Designing a nanobody against the TrpR-like protein YerC/YecD

The starting design is a 123-residue nanobody that lays all three CDR loops against a helical surface of its target, the TrpR-like protein YerC/YecD from the Patescibacteria group.

Target sequence: MRTSTQKLNPSFKSQLIKTFAQTLLDLEKPQEAEVFLKDFFNDAELETFAKRLAVAYWLKKGRSYENIKRNIKISSATVSTIQNLMEKPGFKLAIKKMEAEEWANVWSQRIRKFVRK

Starting design: QVQLQESGGGLVQPGGSLRLSCAASGDIFEIIVAGWYRQAPGHQRELVAVKIGRYTPIYTESVKGRFTISRDNARKMVYLQMNSLKPEDTAVYYCNALVFPDRFDGDDVAEYWGQGTQVTVSS

Numbering is sequential along each chain and follows no antibody scheme. In CDR1, F29 rests on target L93, K96 and K97, and E30 forms a salt bridge with that K97. Binder I32, V33, I52, L98 and V109 cover a hydrophobic patch around target W103, A104 and W107, while CDR2 extends toward target I111 and V115.

All structures and binding changes here are computed by a model, not measured. Each step edits the parent sequence, meaning the best binder design so far.

Problem 1. The backbone of binder P101 hydrogen-bonds to target K96, while D108, also in CDR3, has no steady contact. What does P101->L + D108->E do?

Solution. Predicted binding is reduced, and the parent sequence stays. L101 only grazes target K96 and E108 finds no partner. Binder D102 gains a salt bridge to K96, which apparently does not make up for the lost hydrogen bond.

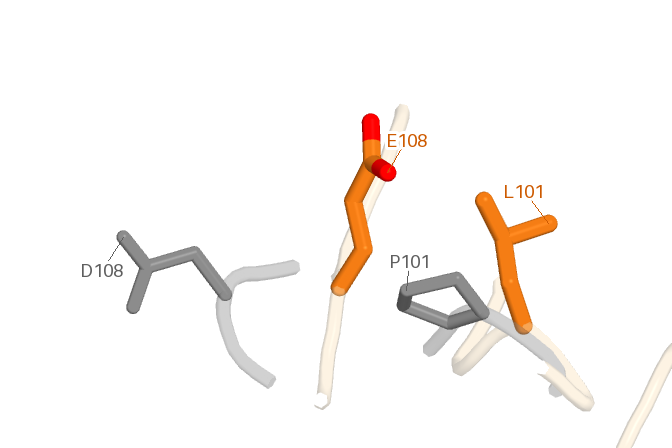
P101->L + D108->E, with old side chains gray and new ones orange; target residues, blue in other close-ups, are too distant to appear. Here and below, any dashes link polar atoms that lie close in one sampled model; only those that persist from model to model count as bonds in the text.

Problem 2. I32 in CDR1 touches target A100, W103 and A104. Y55 in CDR2 hydrogen-bonds to target N105 and lies against S108. How does I32->V + Y55->G fare?

Solution. It comes out far behind in the prediction. The binder cannot be placed reliably, so its new contacts are unknown. Both edits shrink contacting side chains, which probably costs packing.

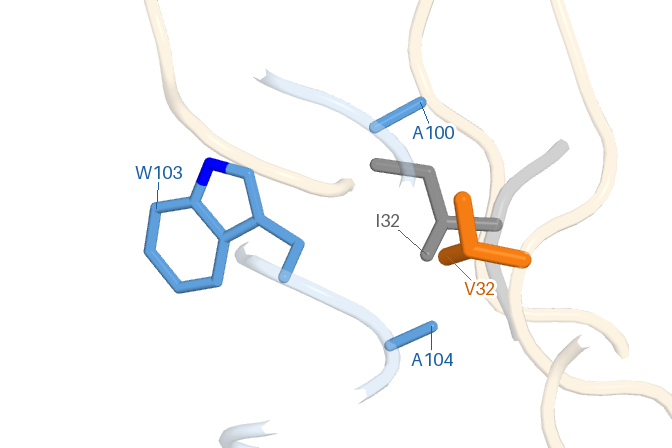
I32->V beside target A100, W103 and A104.

Problem 3. L98 in CDR3 rests on target W107, while binder T56 and D102 skim target R112 and K96, respectively. What follows from T56->V + L98->P + D102->G?

Solution. A large predicted loss follows, with no dependable pose. Proline may distort the base of CDR3, although its effect is not isolated.

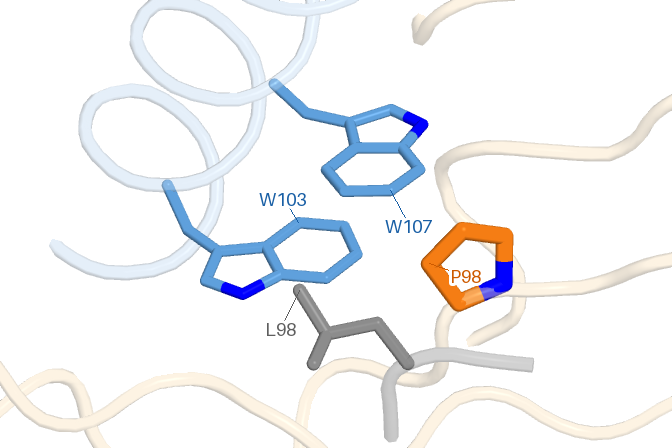
L98->P with target W103 and W107.

Problem 4. T56 in CDR2 brushes target R112, and binder P101 bonds through its backbone to target K96. Does T56->A + P101->L help?

Solution. The design is predicted to bind far worse, and its placement is uncertain. The drop exceeds that of step 1, which shares P101->L, hinting that T56 matters in a way its faint contact does not explain.

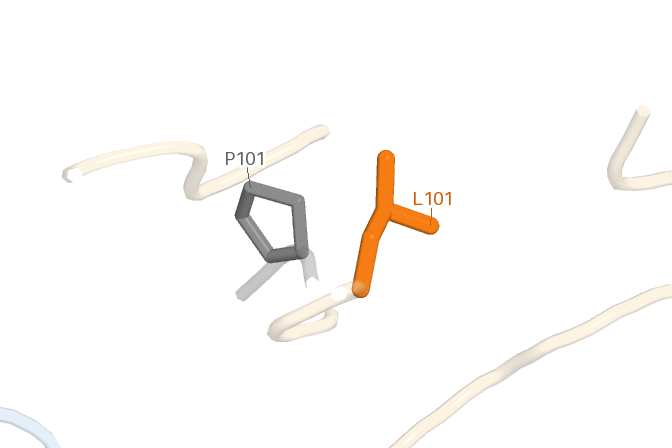
P101->L, with no target residue near enough to draw.

Problem 5. I52 in CDR2 meets target A104, W107, S108 and I111, and binder L98 shares that tryptophan. What about I52->Y + L98->M?

Solution. This is expected to be a weaker binder. No trustworthy pose emerges, but tyrosine may crowd the helix, or flexible methionine may fit less snugly than leucine.

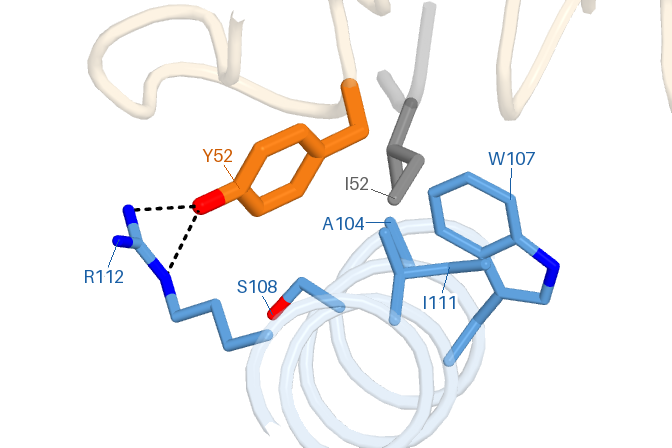
I52->Y among target A104, W107, S108, I111 and R112.

Problem 6. Binder Y55 bonds to target N105. In CDR3, F100 covers target K96, E99 and A100, and D102 grazes the same lysine. How does Y55->D + F100->W + D102->Y compare?

Solution. Predicted binding is greatly reduced, with no clear binding geometry. Aspartate could be repelled by target E101, and the larger CDR3 side chains may not fit.

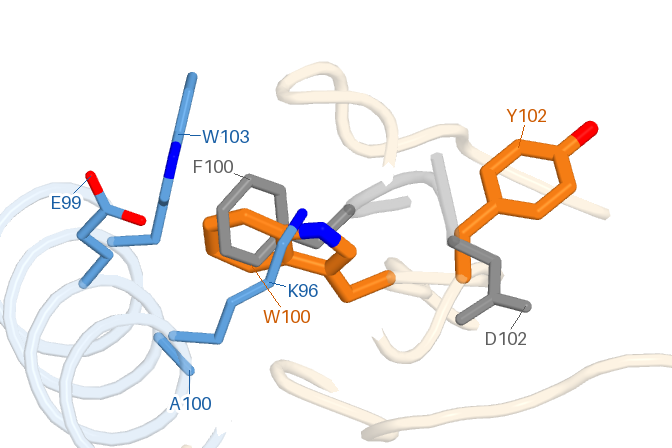
F100->W + D102->Y near target K96, E99, A100 and W103.

Problem 7. Binder Y55 contacts target N105 and S108, while binder D108 has no stable partner. What does Y55->R + D108->E bring?

Solution. Predicted binding is improved, and this becomes the parent sequence. R55 keeps the hydrogen bond to target N105, leans on A104 and forms a salt bridge with E101. Binder R54 gains a hydrogen bond to the backbone of target E28, while I52 leaves target I111. Since E108 makes no lasting contact, the new charge pair is the likelier cause, though it is not tested alone.

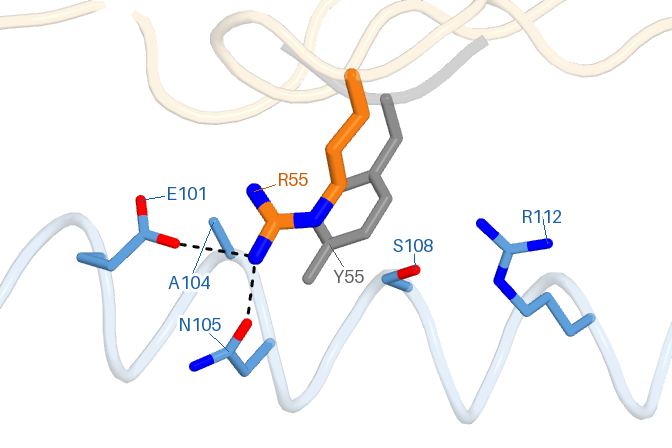
Y55->R with target E101, A104, N105, S108 and R112.

Problem 8. In CDR3, D105 has no steady contact and G106 just reaches target K60. What happens with D105->G + G106->D?

Solution. Predicted binding is essentially unchanged, and the edits are not kept. G105 stays free, D106 skims target K96, and binder I52 regains target I111. Moving the charge seems to make or break little.

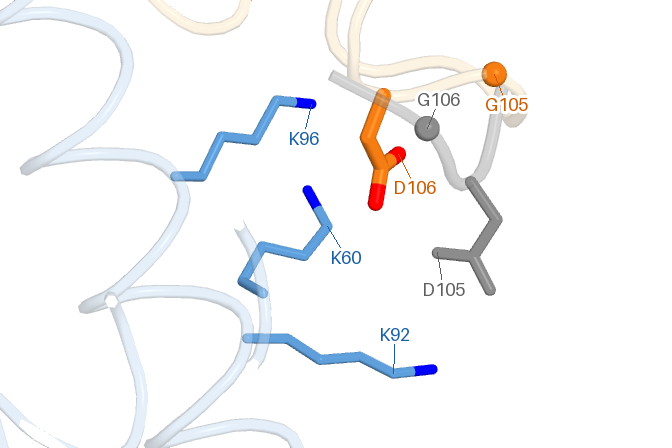
D105->G + G106->D near target K60, K92 and K96.

Problem 9. Binder F29 lies across target L93, K96 and K97. Binder Y59 and D102 lightly touch target V115 and K96, respectively. Where does F29->D + Y59->I + D102->R land?

Solution. It comes out behind in the prediction. D29 only brushes target K96, and I59 and R102 hold no contact. Binder R54 and P101 lose their hydrogen bonds, and I58 leaves target V115. Removing the ring probably costs packing, and arginine may be unwelcome near the target's lysines.

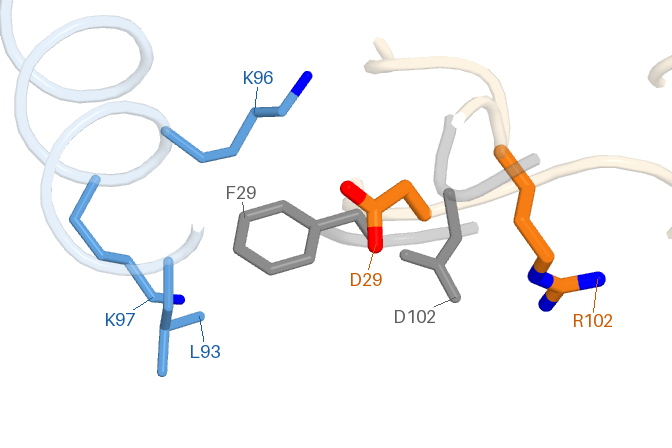
F29->D + D102->R with target L93, K96 and K97.

Problem 10. V33 in CDR1 touches target W107. In CDR2, I58 sits on target I111, R112 and V115, and Y59 grazes that valine. What does V33->P + I58->S + Y59->F do?

Solution. It gives a large predicted loss and no reliable pose. Proline removes a backbone hydrogen-bond donor and serine removes hydrophobic surface, and either could be responsible.

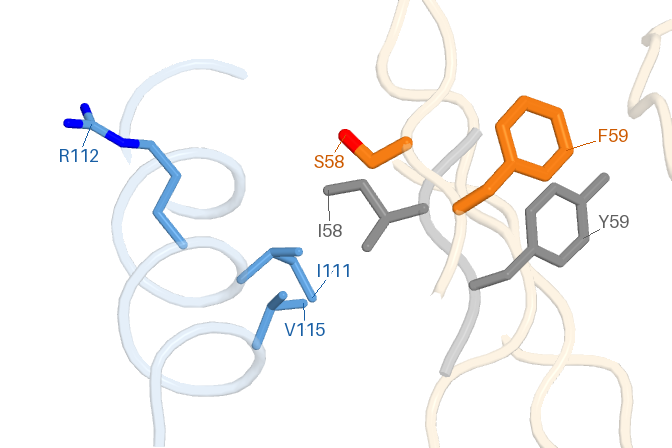
I58->S + Y59->F beside target I111, R112 and V115.

Problem 11. Binder R55 engages target E101, A104 and N105, while binder F100 covers target K96, E99 and A100. How does R55->L + F100->I fare?

Solution. It is expected to be a much weaker binder, and its contacts cannot be assigned. Leucine can supply neither the salt bridge nor the side-chain hydrogen bond, and isoleucine lacks the ring's broad face, so both may contribute.

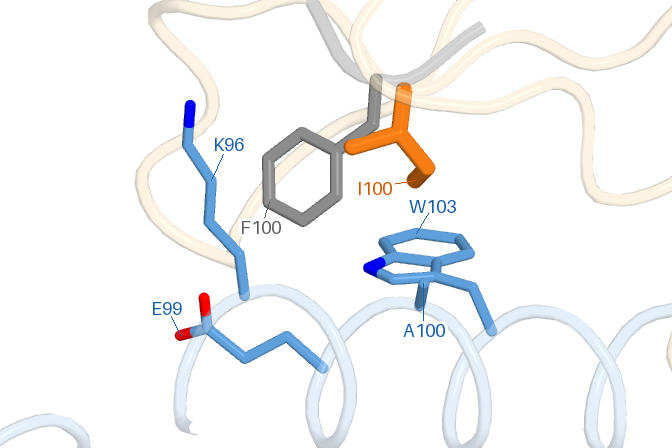
F100->I against target K96, E99, A100 and W103.

Problem 12. In CDR3, V99 makes no lasting contact and D102 only skims target K96. What comes of V99->I + D102->G?

Solution. The design is predicted to bind better, and both edits enter the parent sequence. The G102 backbone hydrogen-bonds to target K96, I99 stays off the target, and binder L98 now also reaches target W103. Glycine's flexibility may let the loop settle closer, though isoleucine could help shape it too.

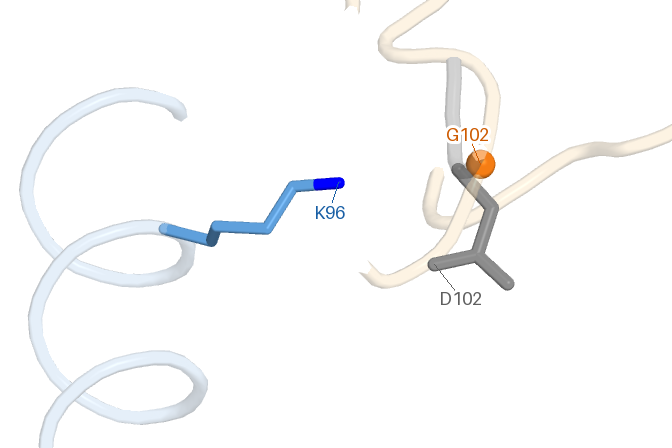
D102->G next to target K96.

Problem 13. Binder F29 rests on target L93, K96 and K97, and binder L98 on target W103 and W107. What is the effect of F29->W + L98->R?

Solution. Predicted binding is sharply reduced. W29 keeps the same neighbours, but R98 retains only target W107. Binder E111 loses its contact with that tryptophan, while R55 adds packing against target N105. A charge in the hydrophobic patch is a plausible cost, as is the bulk of W29.

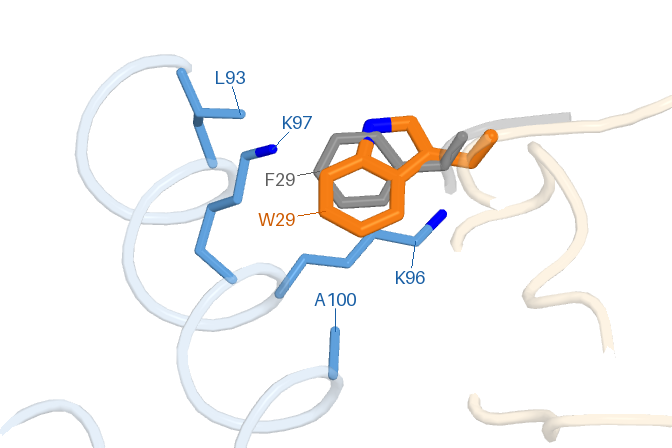
F29->W with target L93, K96, K97 and A100.

Problem 14. Binder R55 bonds to target E101 and N105, and binder F100 lies against target K96 and E99. How does R55->H + F100->N compare?

Solution. It falls far behind in the prediction. H55 has no steady contact, N100 hydrogen-bonds to target K96, and binder F104 picks up target P89. These additions apparently cannot replace the arginine's reach and the ring's packing.

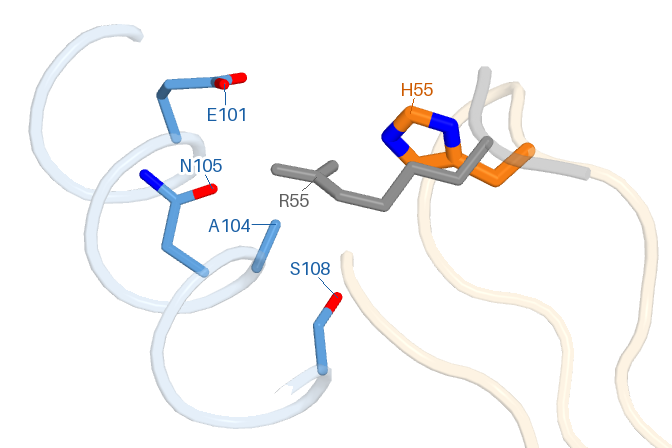
R55->H near target E101, A104, N105 and S108.

Problem 15. G53 in CDR2 has no stable contact, binder L98 touches target W103 and W107, and the P101 backbone bonds to target K96. What does G53->R + L98->Y + P101->L do?

Solution. It yields a predicted gain and becomes the parent sequence. R53 lies along target A100, E101 and A104 and adds a salt bridge to that glutamate. Y98 keeps both tryptophans, and L101 keeps the backbone bond. Binder V50, F104 and G106 gain contacts with target W107, K92 and K96, respectively, while binder R54, I58 and E111 lose theirs with target E28, I111 and W107. The new charge pair and aromatic packing are plausible causes, but neither is isolated.

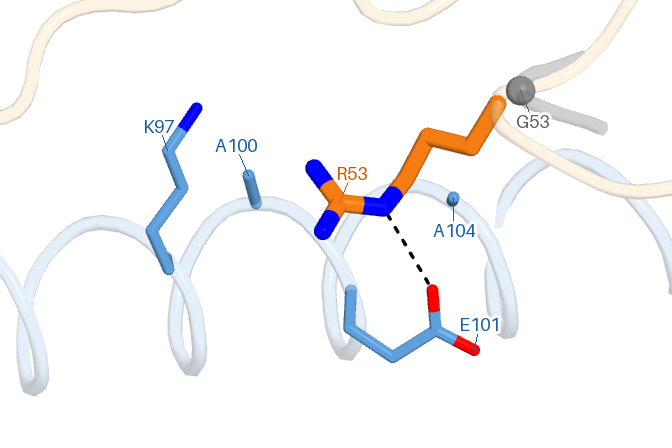
G53->R with target K97, A100, E101 and A104.

Problem 16. Binder F29 covers target L93, K96 and K97, binder I32 meets target A100, W103 and A104, and Y98 touches target W103 and W107. What follows from F29->W + I32->V + Y98->R?

Solution. The design is predicted to bind worse and is set aside. W29 and R98 keep their partners, but V32 no longer reaches target A100. Binder V50 shifts from target W107 to I111, which binder I58 also regains, and F104 leaves target K92. Thinner packing may contribute, as may the W29 and R98 pairing shared with step 13.

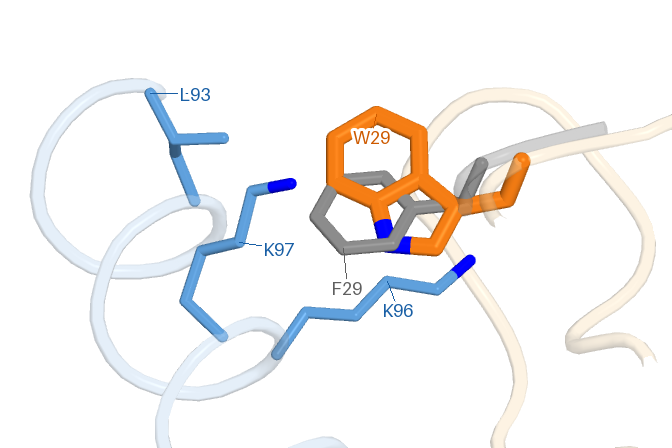
F29->W beside target L93, K96 and K97.

The best design comes from step 15 and carries G53->R + Y55->R + L98->Y + V99->I + P101->L + D102->G + D108->E. It is predicted to bind far better than the start, with moderate confidence in the modelled interface.

Final design: QVQLQESGGGLVQPGGSLRLSCAASGDIFEIIVAGWYRQAPGHQRELVAVKIRRRTPIYTESVKGRFTISRDNARKMVYLQMNSLKPEDTAVYYCNAYIFLGRFDGDEVAEYWGQGTQVTVSS

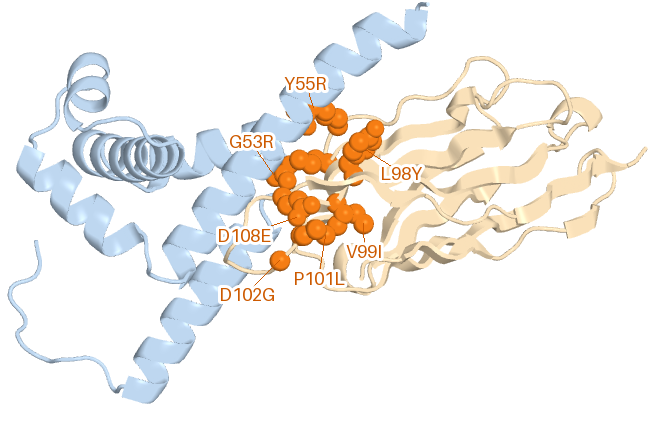
The final complex, with the target pale blue, the binder pale orange and side chains that differ from the start as orange spheres.

The predictions favor a binder that covers the patch around target W103, A104 and W107 with uncharged side chains: aliphatic ones at binder positions 32, 33, 50, 52 and 109, and tyrosine or leucine at 98. Beside that patch, they favor long, positive side chains at 53 and 55, where arginines pair with target E101. Around target K96, they favor phenylalanines at binder 29 and 100 and a CDR3 that offers backbone hydrogen bonds, with glycine at 102. Binder E30 pairs with target K97, though no step tests it.

Because every step combines edits, the warnings are tentative. The predictions argue against proline at binder 33 or 98, arginine at 98, tyrosine at 52, smaller side chains at 32 or 58, and replacing F29, T56 or F100. At 55, they disfavor glycine, aspartate, leucine and histidine, preferring a side chain long and polar enough to bond with target N105 and, ideally, E101.